# Reshaping an antibody's interface with a Virgibacillus integrase

The starting design is an antibody Fv whose heavy-chain and light-chain loops rest against a largely helical surface of an integrase from Virgibacillus.

Target sequence: MYIEKTKSKGVYYLYLRKYDGRIRYGTKKRTLYAFGRLEKARNNLIEWKNDISKLPEDLKKHGCTRDDLEKWISQTHSKPAGFQNNPLVHM

Starting Fv: VH: EVQLVESGGGLIQPGGSLRLSCSASEFTVSDYYMTWVRQAPGKGLEWVSIILNTGLINYADSVKGRFSISRDDSRNTLYLQMNSLRAEDTAVYYCARLLLEPTDDTSIEGLDIWGQGTMVTVSS VL: QSALTQPPSASGSPGQSVTISCTGTRSNNLDGVYVSWYQQHPGKAPKLIISEDDNRPSGVPARFSGSKSGNRASLTVSGLQTEDEADYYCSSVDLVRILIVFGTGTKVTVL

Numbering is sequential along each chain. The heavy chain meets the target from Leu38 to Asn50 and reaches Lys7 and His77. The light chain covers target His77, Ser78 and Lys79, plus neighboring helical residues such as Ile46 and Ile73.

All structures and binding changes here come from computation, not experiment. Each design is built on and compared with the template, meaning the best design so far.

## Heavy-chain p.Glu101Ile, light-chain p.Tyr34Leu and p.Asn55Glu

Heavy-chain Glu101 in CDR-H3 touches target Leu38 and Glu39, hydrogen bonding to the latter's backbone despite their like charges. Light-chain Tyr34 lies along target His77 to Lys79, with hydrogen bonds to that backbone, while Asn55 has no lasting contact. What do isoleucine, leucine and glutamate bring?

Prediction: The modelled interaction gets stronger, and this becomes the template. Ile101 rests against Glu39, Leu34 covers the same stretch without tyrosine's hydrogen bonds, and Glu55 grazes Lys79. Heavy-chain Asp105 gains a hydrogen bond to target Tyr12, and light-chain Glu52 a backbone one to Lys79. Relieving charge repulsion may help, but no substitution can be credited alone.

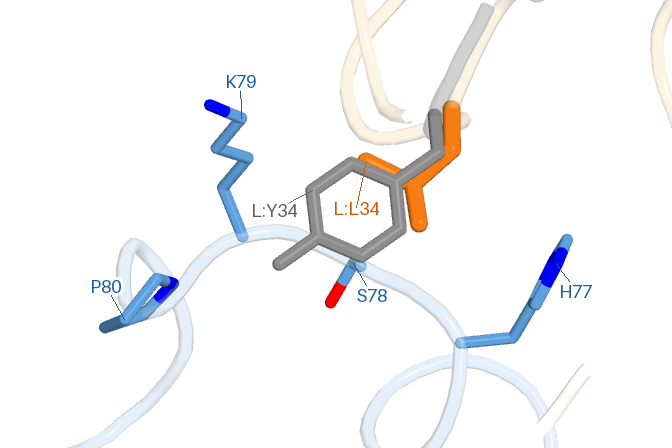
Light-chain p.Tyr34Leu beside target His77, Ser78, Lys79 and Pro80, with the old side chain gray, the new one orange and the target blue. Only one of the repeated predictions is pictured each time, with dashes for its possible hydrogen bonds; a bond that most other predictions lack is treated as absent in the text.

## Heavy-chain p.Leu100Asn

Leu100, in CDR-H3, makes a backbone hydrogen bond to target Arg42. Will a polar side chain of similar size serve?

Prediction: Predicted affinity falls, so leucine stays. Asn100 keeps that bond, but heavy-chain Asp105 loses its link to target Tyr12, and a few new contacts elsewhere do not compensate. Leucine's nonpolar shape probably suits this spot better.

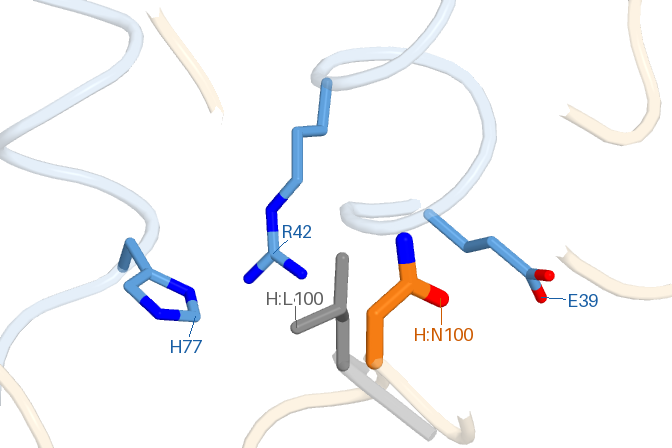
Heavy-chain p.Leu100Asn with target Glu39, Arg42 and His77.

## Light-chain p.Val93Ile

Val93 in CDR-L3 only brushes target His77. Does one more carbon matter?

Prediction: The substitution is predicted to be neutral, and the template is unchanged. Ile93 sits more fully against His77, apparently to little advantage.

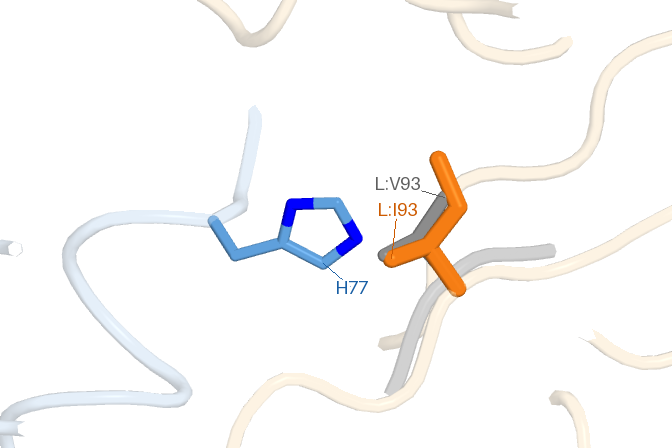
Light-chain p.Val93Ile next to target His77.

## Heavy-chain p.Pro102Gly

Pro102 in CDR-H3 lightly contacts target Tyr12, Leu38 and Arg42. What happens when rigid proline becomes flexible glycine?

Prediction: The calculation favors glycine, which is carried forward. Gly102 just reaches target Glu39, and light-chain Val93 gains a backbone hydrogen bond to His77. Heavy-chain Asp105 loses both its salt bridge to target Lys7 and its bond to Tyr12. A freer loop may settle better, even at that cost.

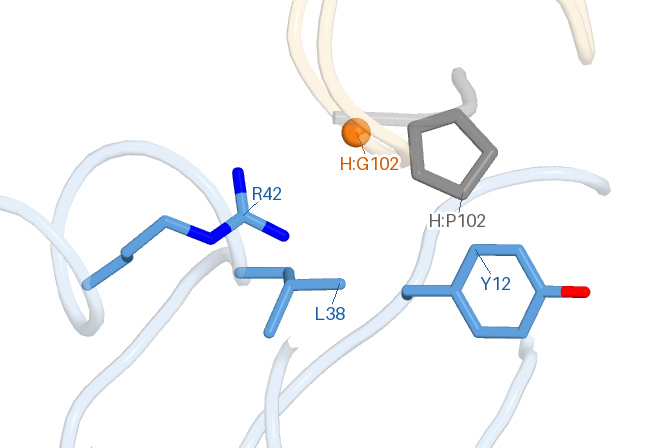
Heavy-chain p.Pro102Gly with target Tyr12, Leu38 and Arg42.

## Heavy-chain p.Ile108Asn

Ile108 belongs to CDR-H3 but has no persistent contact with the target. Does its polarity matter?

Prediction: Asparagine is expected to enhance affinity and joins the template. It makes no lasting contact either, though light-chain Val93 now leans on target His77. The effect is presumably indirect, perhaps through loop shape.

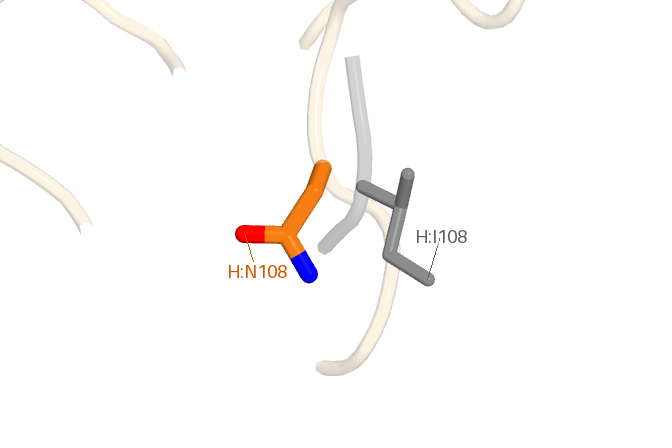
Heavy-chain p.Ile108Asn, with no target residue near enough to draw.

## Heavy-chain p.Asn53Thr and p.Glu109Pro, light-chain p.Val93Ile

Heavy-chain Asn53 in CDR-H2 hydrogen bonds to target Glu39 and Asn43. Heavy-chain Glu109 and light-chain Val93 each touch and hydrogen bond to target His77, valine through the backbone. How do threonine, proline and isoleucine fare together?

Prediction: Predicted affinity rises, and all three enter the template. Thr53 retains only the Asn43 bond, Pro109 rests on His77, and Ile93 merely skims it. Heavy-chain Ile101 gains a backbone hydrogen bond to His77 and contact with Ser78, while light-chain Leu95 leaves Arg42. Since p.Val93Ile was neutral earlier, the heavy-chain pair may matter more, possibly by resettling CDR-H3 around His77.

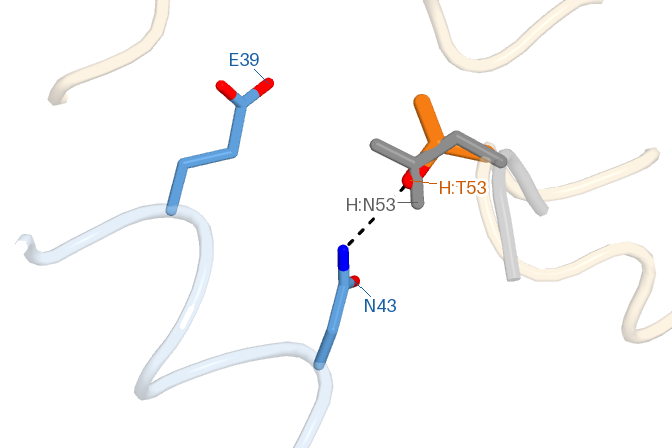
Heavy-chain p.Asn53Thr beside target Glu39 and Asn43.

## Light-chain p.Leu95Asn

Leu95 in CDR-L3 lies against target His77. Can an amide take its place?

Prediction: Asparagine is strongly disfavored by the calculation and is dropped. No reliable binding arrangement emerges, so its contacts are unknown. The histidine ring likely needs a nonpolar neighbor here.

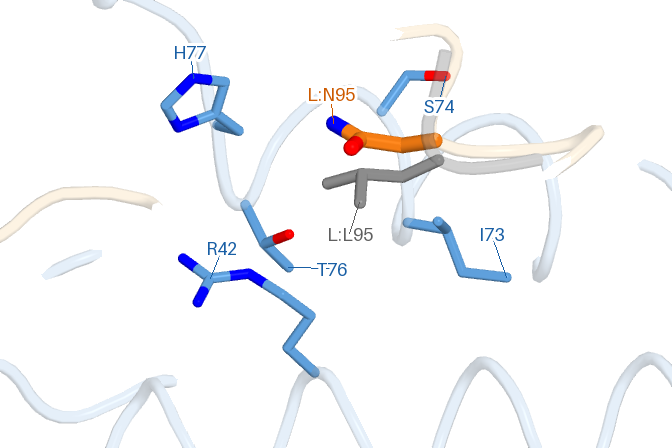
Light-chain p.Leu95Asn overlaid on the template's pose, with target Arg42, Ile73, Ser74, Thr76 and His77.

## Heavy-chain p.Leu100Trp, light-chain p.Gly32Leu and p.Leu34His

Heavy-chain Leu100 now contacts target Arg42 and His77. In CDR-L1, Gly32 grazes target Ser78, and Leu34 spans His77 to Lys79. How does the interface respond to two larger side chains and a histidine?

Prediction: The modelled interaction gets much weaker, and the template stands. The antibody cannot be placed with confidence. Crowding is plausible, but the responsible substitution cannot be singled out.

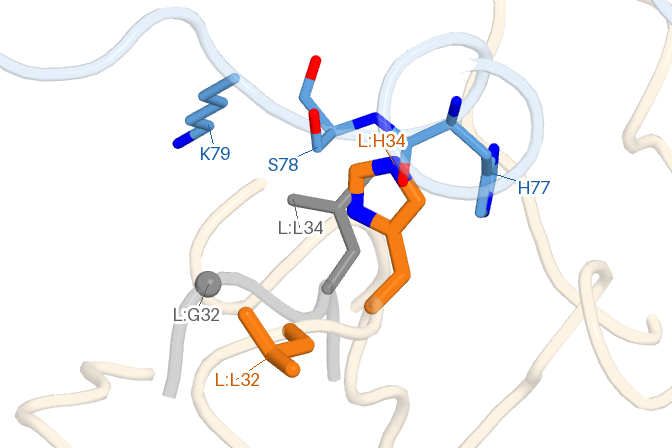
Light-chain p.Leu34His and p.Gly32Leu superimposed on the template's pose, near target His77, Ser78 and Lys79.

## Heavy-chain p.Asp105Gly

Asp105 in CDR-H3 currently rests against target Gly10. What follows from removing its side chain?

Prediction: Predicted affinity falls sharply, so aspartate remains. Gly105 makes only glancing contact with Gly10 and Tyr12, and heavy-chain Ile101 loses its backbone bond to target His77. Aspartate may help hold the loop in shape, since its small contact hardly explains so large a drop.

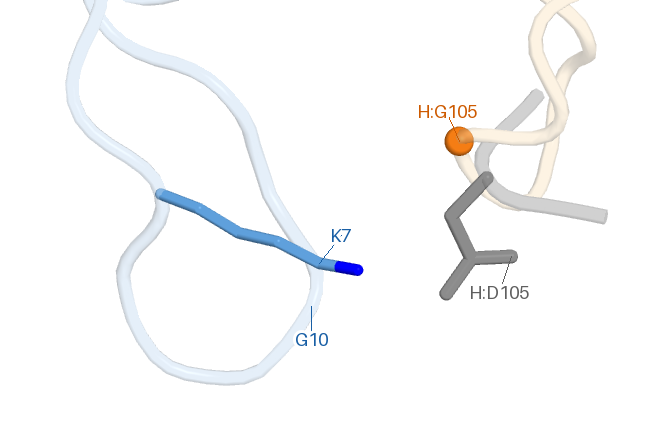
Heavy-chain p.Asp105Gly with target Lys7 and Gly10.

## Heavy-chain p.Leu99Phe and p.Ile101Asp, light-chain p.Glu52Ser

Heavy-chain Leu99 brushes target His77. Ile101 touches His77 and Ser78 and forms backbone hydrogen bonds to Arg42 and His77. Light-chain Glu52 in CDR-L2 has a backbone bond to target Lys79. What do phenylalanine, aspartate and serine do here?

Prediction: The combination is predicted to be highly deleterious and is discarded. The antibody shifts, leaving Phe99 without lasting contact and Asp101 only grazing Arg42, while Ser52 keeps its bond. Losing isoleucine's contacts is a likely contributor, though it is not tested separately.

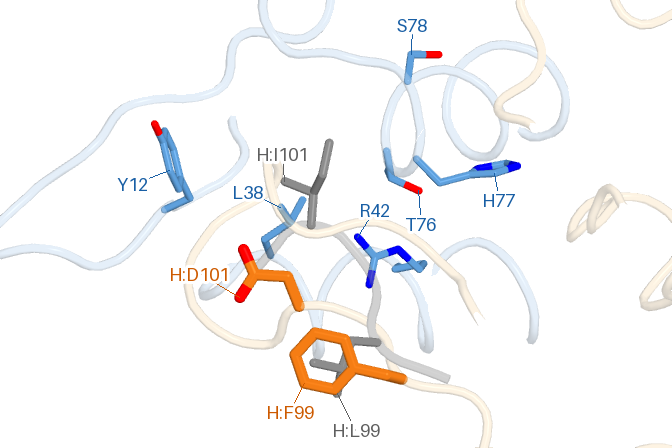
Heavy-chain p.Ile101Asp and p.Leu99Phe among target Tyr12, Leu38, Arg42, Thr76, His77 and Ser78.

## Light-chain p.Ile93Phe

Ile93 has only slight contact with target His77. Would an aromatic ring behave differently?

Prediction: Phenylalanine is expected to reduce affinity and is not kept. It still only skims His77. Light-chain Leu95 trades His77 for target Arg42, Ile46 and Ile73, and heavy-chain Tyr33 loses its hydrogen bond to Asn43. The ring seems to disturb neighbors that valine and isoleucine accommodate.

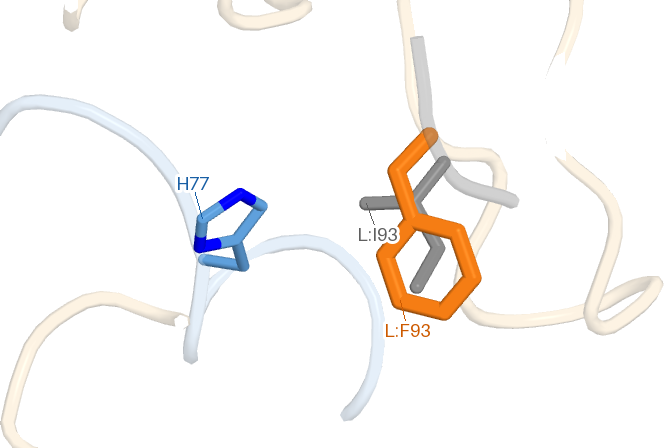
Light-chain p.Ile93Phe beside target His77.

## Light-chain p.Glu52Val

Glu52 engages target Lys79 through a backbone hydrogen bond. Does its charge count?

Prediction: Predicted affinity holds about level, and glutamate stays. Val52 makes the same bond, as serine did, suggesting that this link depends little on the side chain. Heavy-chain Asp105 loses contact with target Gly10 at no evident cost.

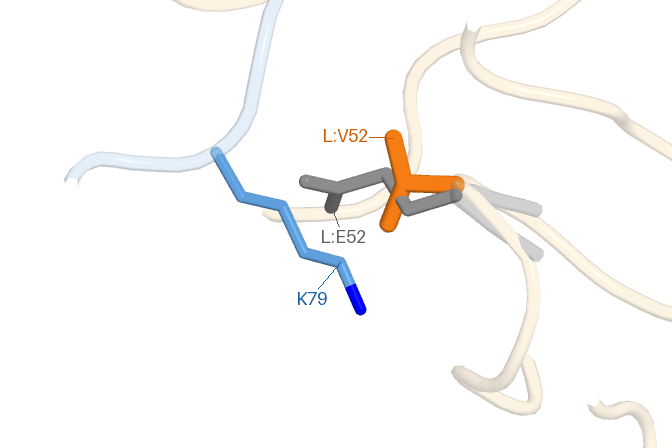
Light-chain p.Glu52Val next to target Lys79.

## Heavy-chain p.Leu100Arg

Leu100 sits against target Arg42 and His77. How does a long, positively charged side chain do there?

Prediction: The calculation heavily disfavors arginine, and leucine is retained. No dependable pose is found. Repulsion from Arg42 could contribute, and together with the asparagine result this suggests a preference for a medium-sized nonpolar residue.

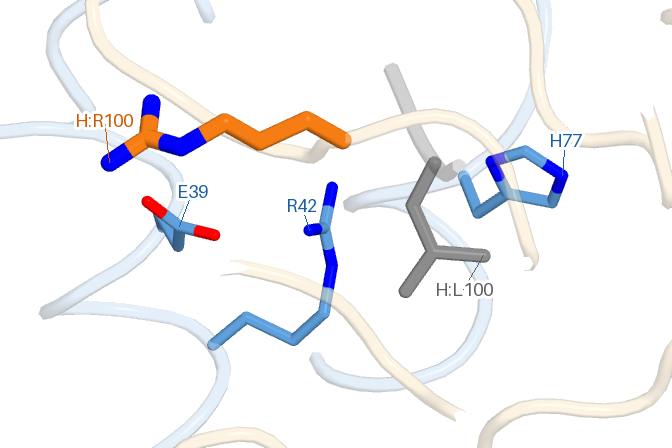
Heavy-chain p.Leu100Arg placed on the template's pose, with target Glu39, Arg42 and His77.

## Light-chain p.Val96Tyr

Val96 in CDR-L3 nestles against target Glu70 and Ile73, with a backbone hydrogen bond to Lys49. What does tyrosine make of this site?

Prediction: Modelled binding weakens greatly, so the template keeps valine. The antibody moves, and Tyr96 exchanges all those contacts for a faint one with target Gln75. The ring is probably too large for valine's niche.

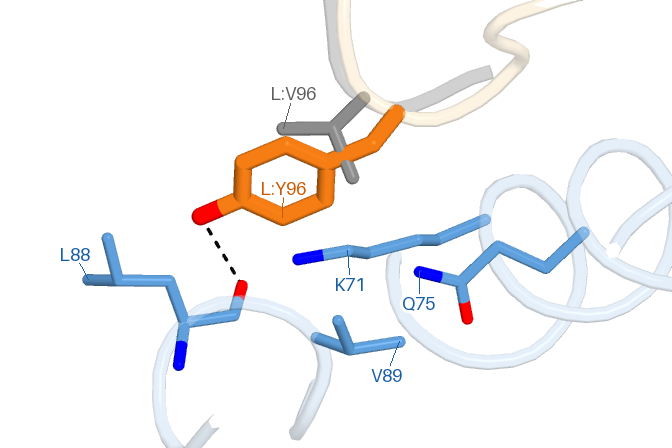
Light-chain p.Val96Tyr, with the old binder overlaid on the new pose, near target Lys71, Gln75, Leu88 and Val89.

## Heavy-chain p.Ile101Val, light-chain p.Leu34Arg and p.Leu95Lys

Heavy-chain Ile101 and light-chain Leu34 and Leu95 all touch target His77. Ile101 also reaches Arg42 and Ser78, and Leu34 extends to Lys79. What comes of trimming the isoleucine and charging both leucines?

Prediction: Predicted affinity plunges, and none is adopted. The complex has no trustworthy arrangement. Positive charges near Arg42 and Lys79 may be unwelcome, though the three effects cannot be separated.

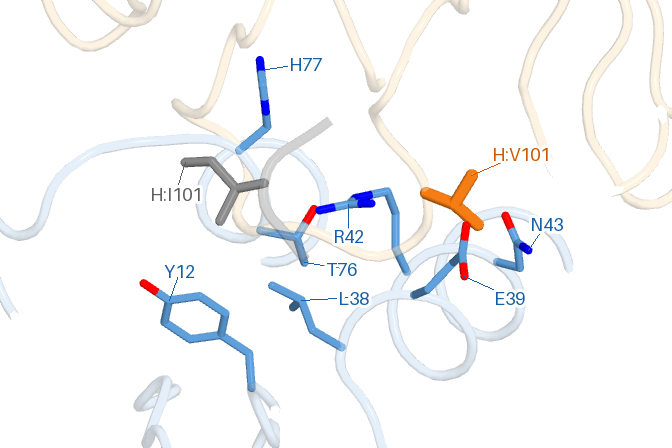
Heavy-chain p.Ile101Val laid over the template's pose, with target Tyr12, Leu38, Glu39, Arg42, Asn43, Thr76 and His77.

## Heavy-chain p.Thr54Ile

Thr54 in CDR-H2 leans on target Asn43. Does replacing its hydroxyl with hydrocarbon make a difference?

Prediction: The modelled interaction is essentially unchanged, and threonine remains. Ile54 contacts Asn43 and also target Glu47, so this position appears to tolerate either chemistry.

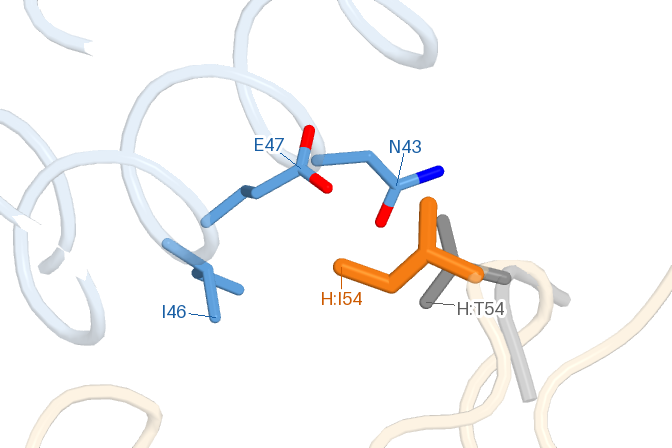
Heavy-chain p.Thr54Ile with target Asn43, Ile46 and Glu47.

## The resulting design

The best design carries heavy-chain p.Asn53Thr, p.Glu101Ile, p.Pro102Gly, p.Ile108Asn and p.Glu109Pro, with light-chain p.Tyr34Leu, p.Asn55Glu and p.Val93Ile. It is predicted to bind far better than the starting design, through a confidently modelled interface.

Final Fv: VH: EVQLVESGGGLIQPGGSLRLSCSASEFTVSDYYMTWVRQAPGKGLEWVSIILTTGLINYADSVKGRFSISRDDSRNTLYLQMNSLRAEDTAVYYCARLLLIGTDDTSNPGLDIWGQGTMVTVSS VL: QSALTQPPSASGSPGQSVTISCTGTRSNNLDGVLVSWYQQHPGKAPKLIISEDDERPSGVPARFSGSKSGNRASLTVSGLQTEDEADYYCSSIDLVRILIVFGTGTKVTVL

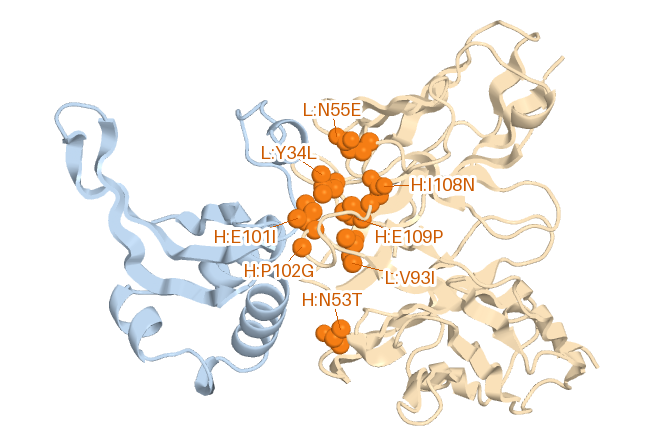
The whole final complex, with the target pale blue, the binder pale orange and side chains that differ from the start as orange spheres.

## What this target wants from a binder

The predictions favor nonpolar, nonaromatic side chains around target His77: heavy-chain Leu100, Ile101 and Pro109, and light-chain Leu34 and Leu95. The evidence is clearest for the leucines at 100 and 95, which were each changed alone. Compact light-chain Val96 suits the site at target Glu70 and Ile73.

Around that center, the model places hydrogen bonds from heavy-chain Tyr33 and Thr53 to target Asn43, heavy-chain Leu52 against Ile46, and a salt bridge from light-chain Asp54 to Lys79. Within CDR-H3 it prefers Gly102, Asn108 and Asp105, perhaps for loop shape. Heavy-chain 54 and light-chain 52 look more forgiving.

The calculations argue against polar or positively charged replacements for the leucines around His77, aromatic rings at light-chain 93 and 96, and glycine at heavy-chain 105.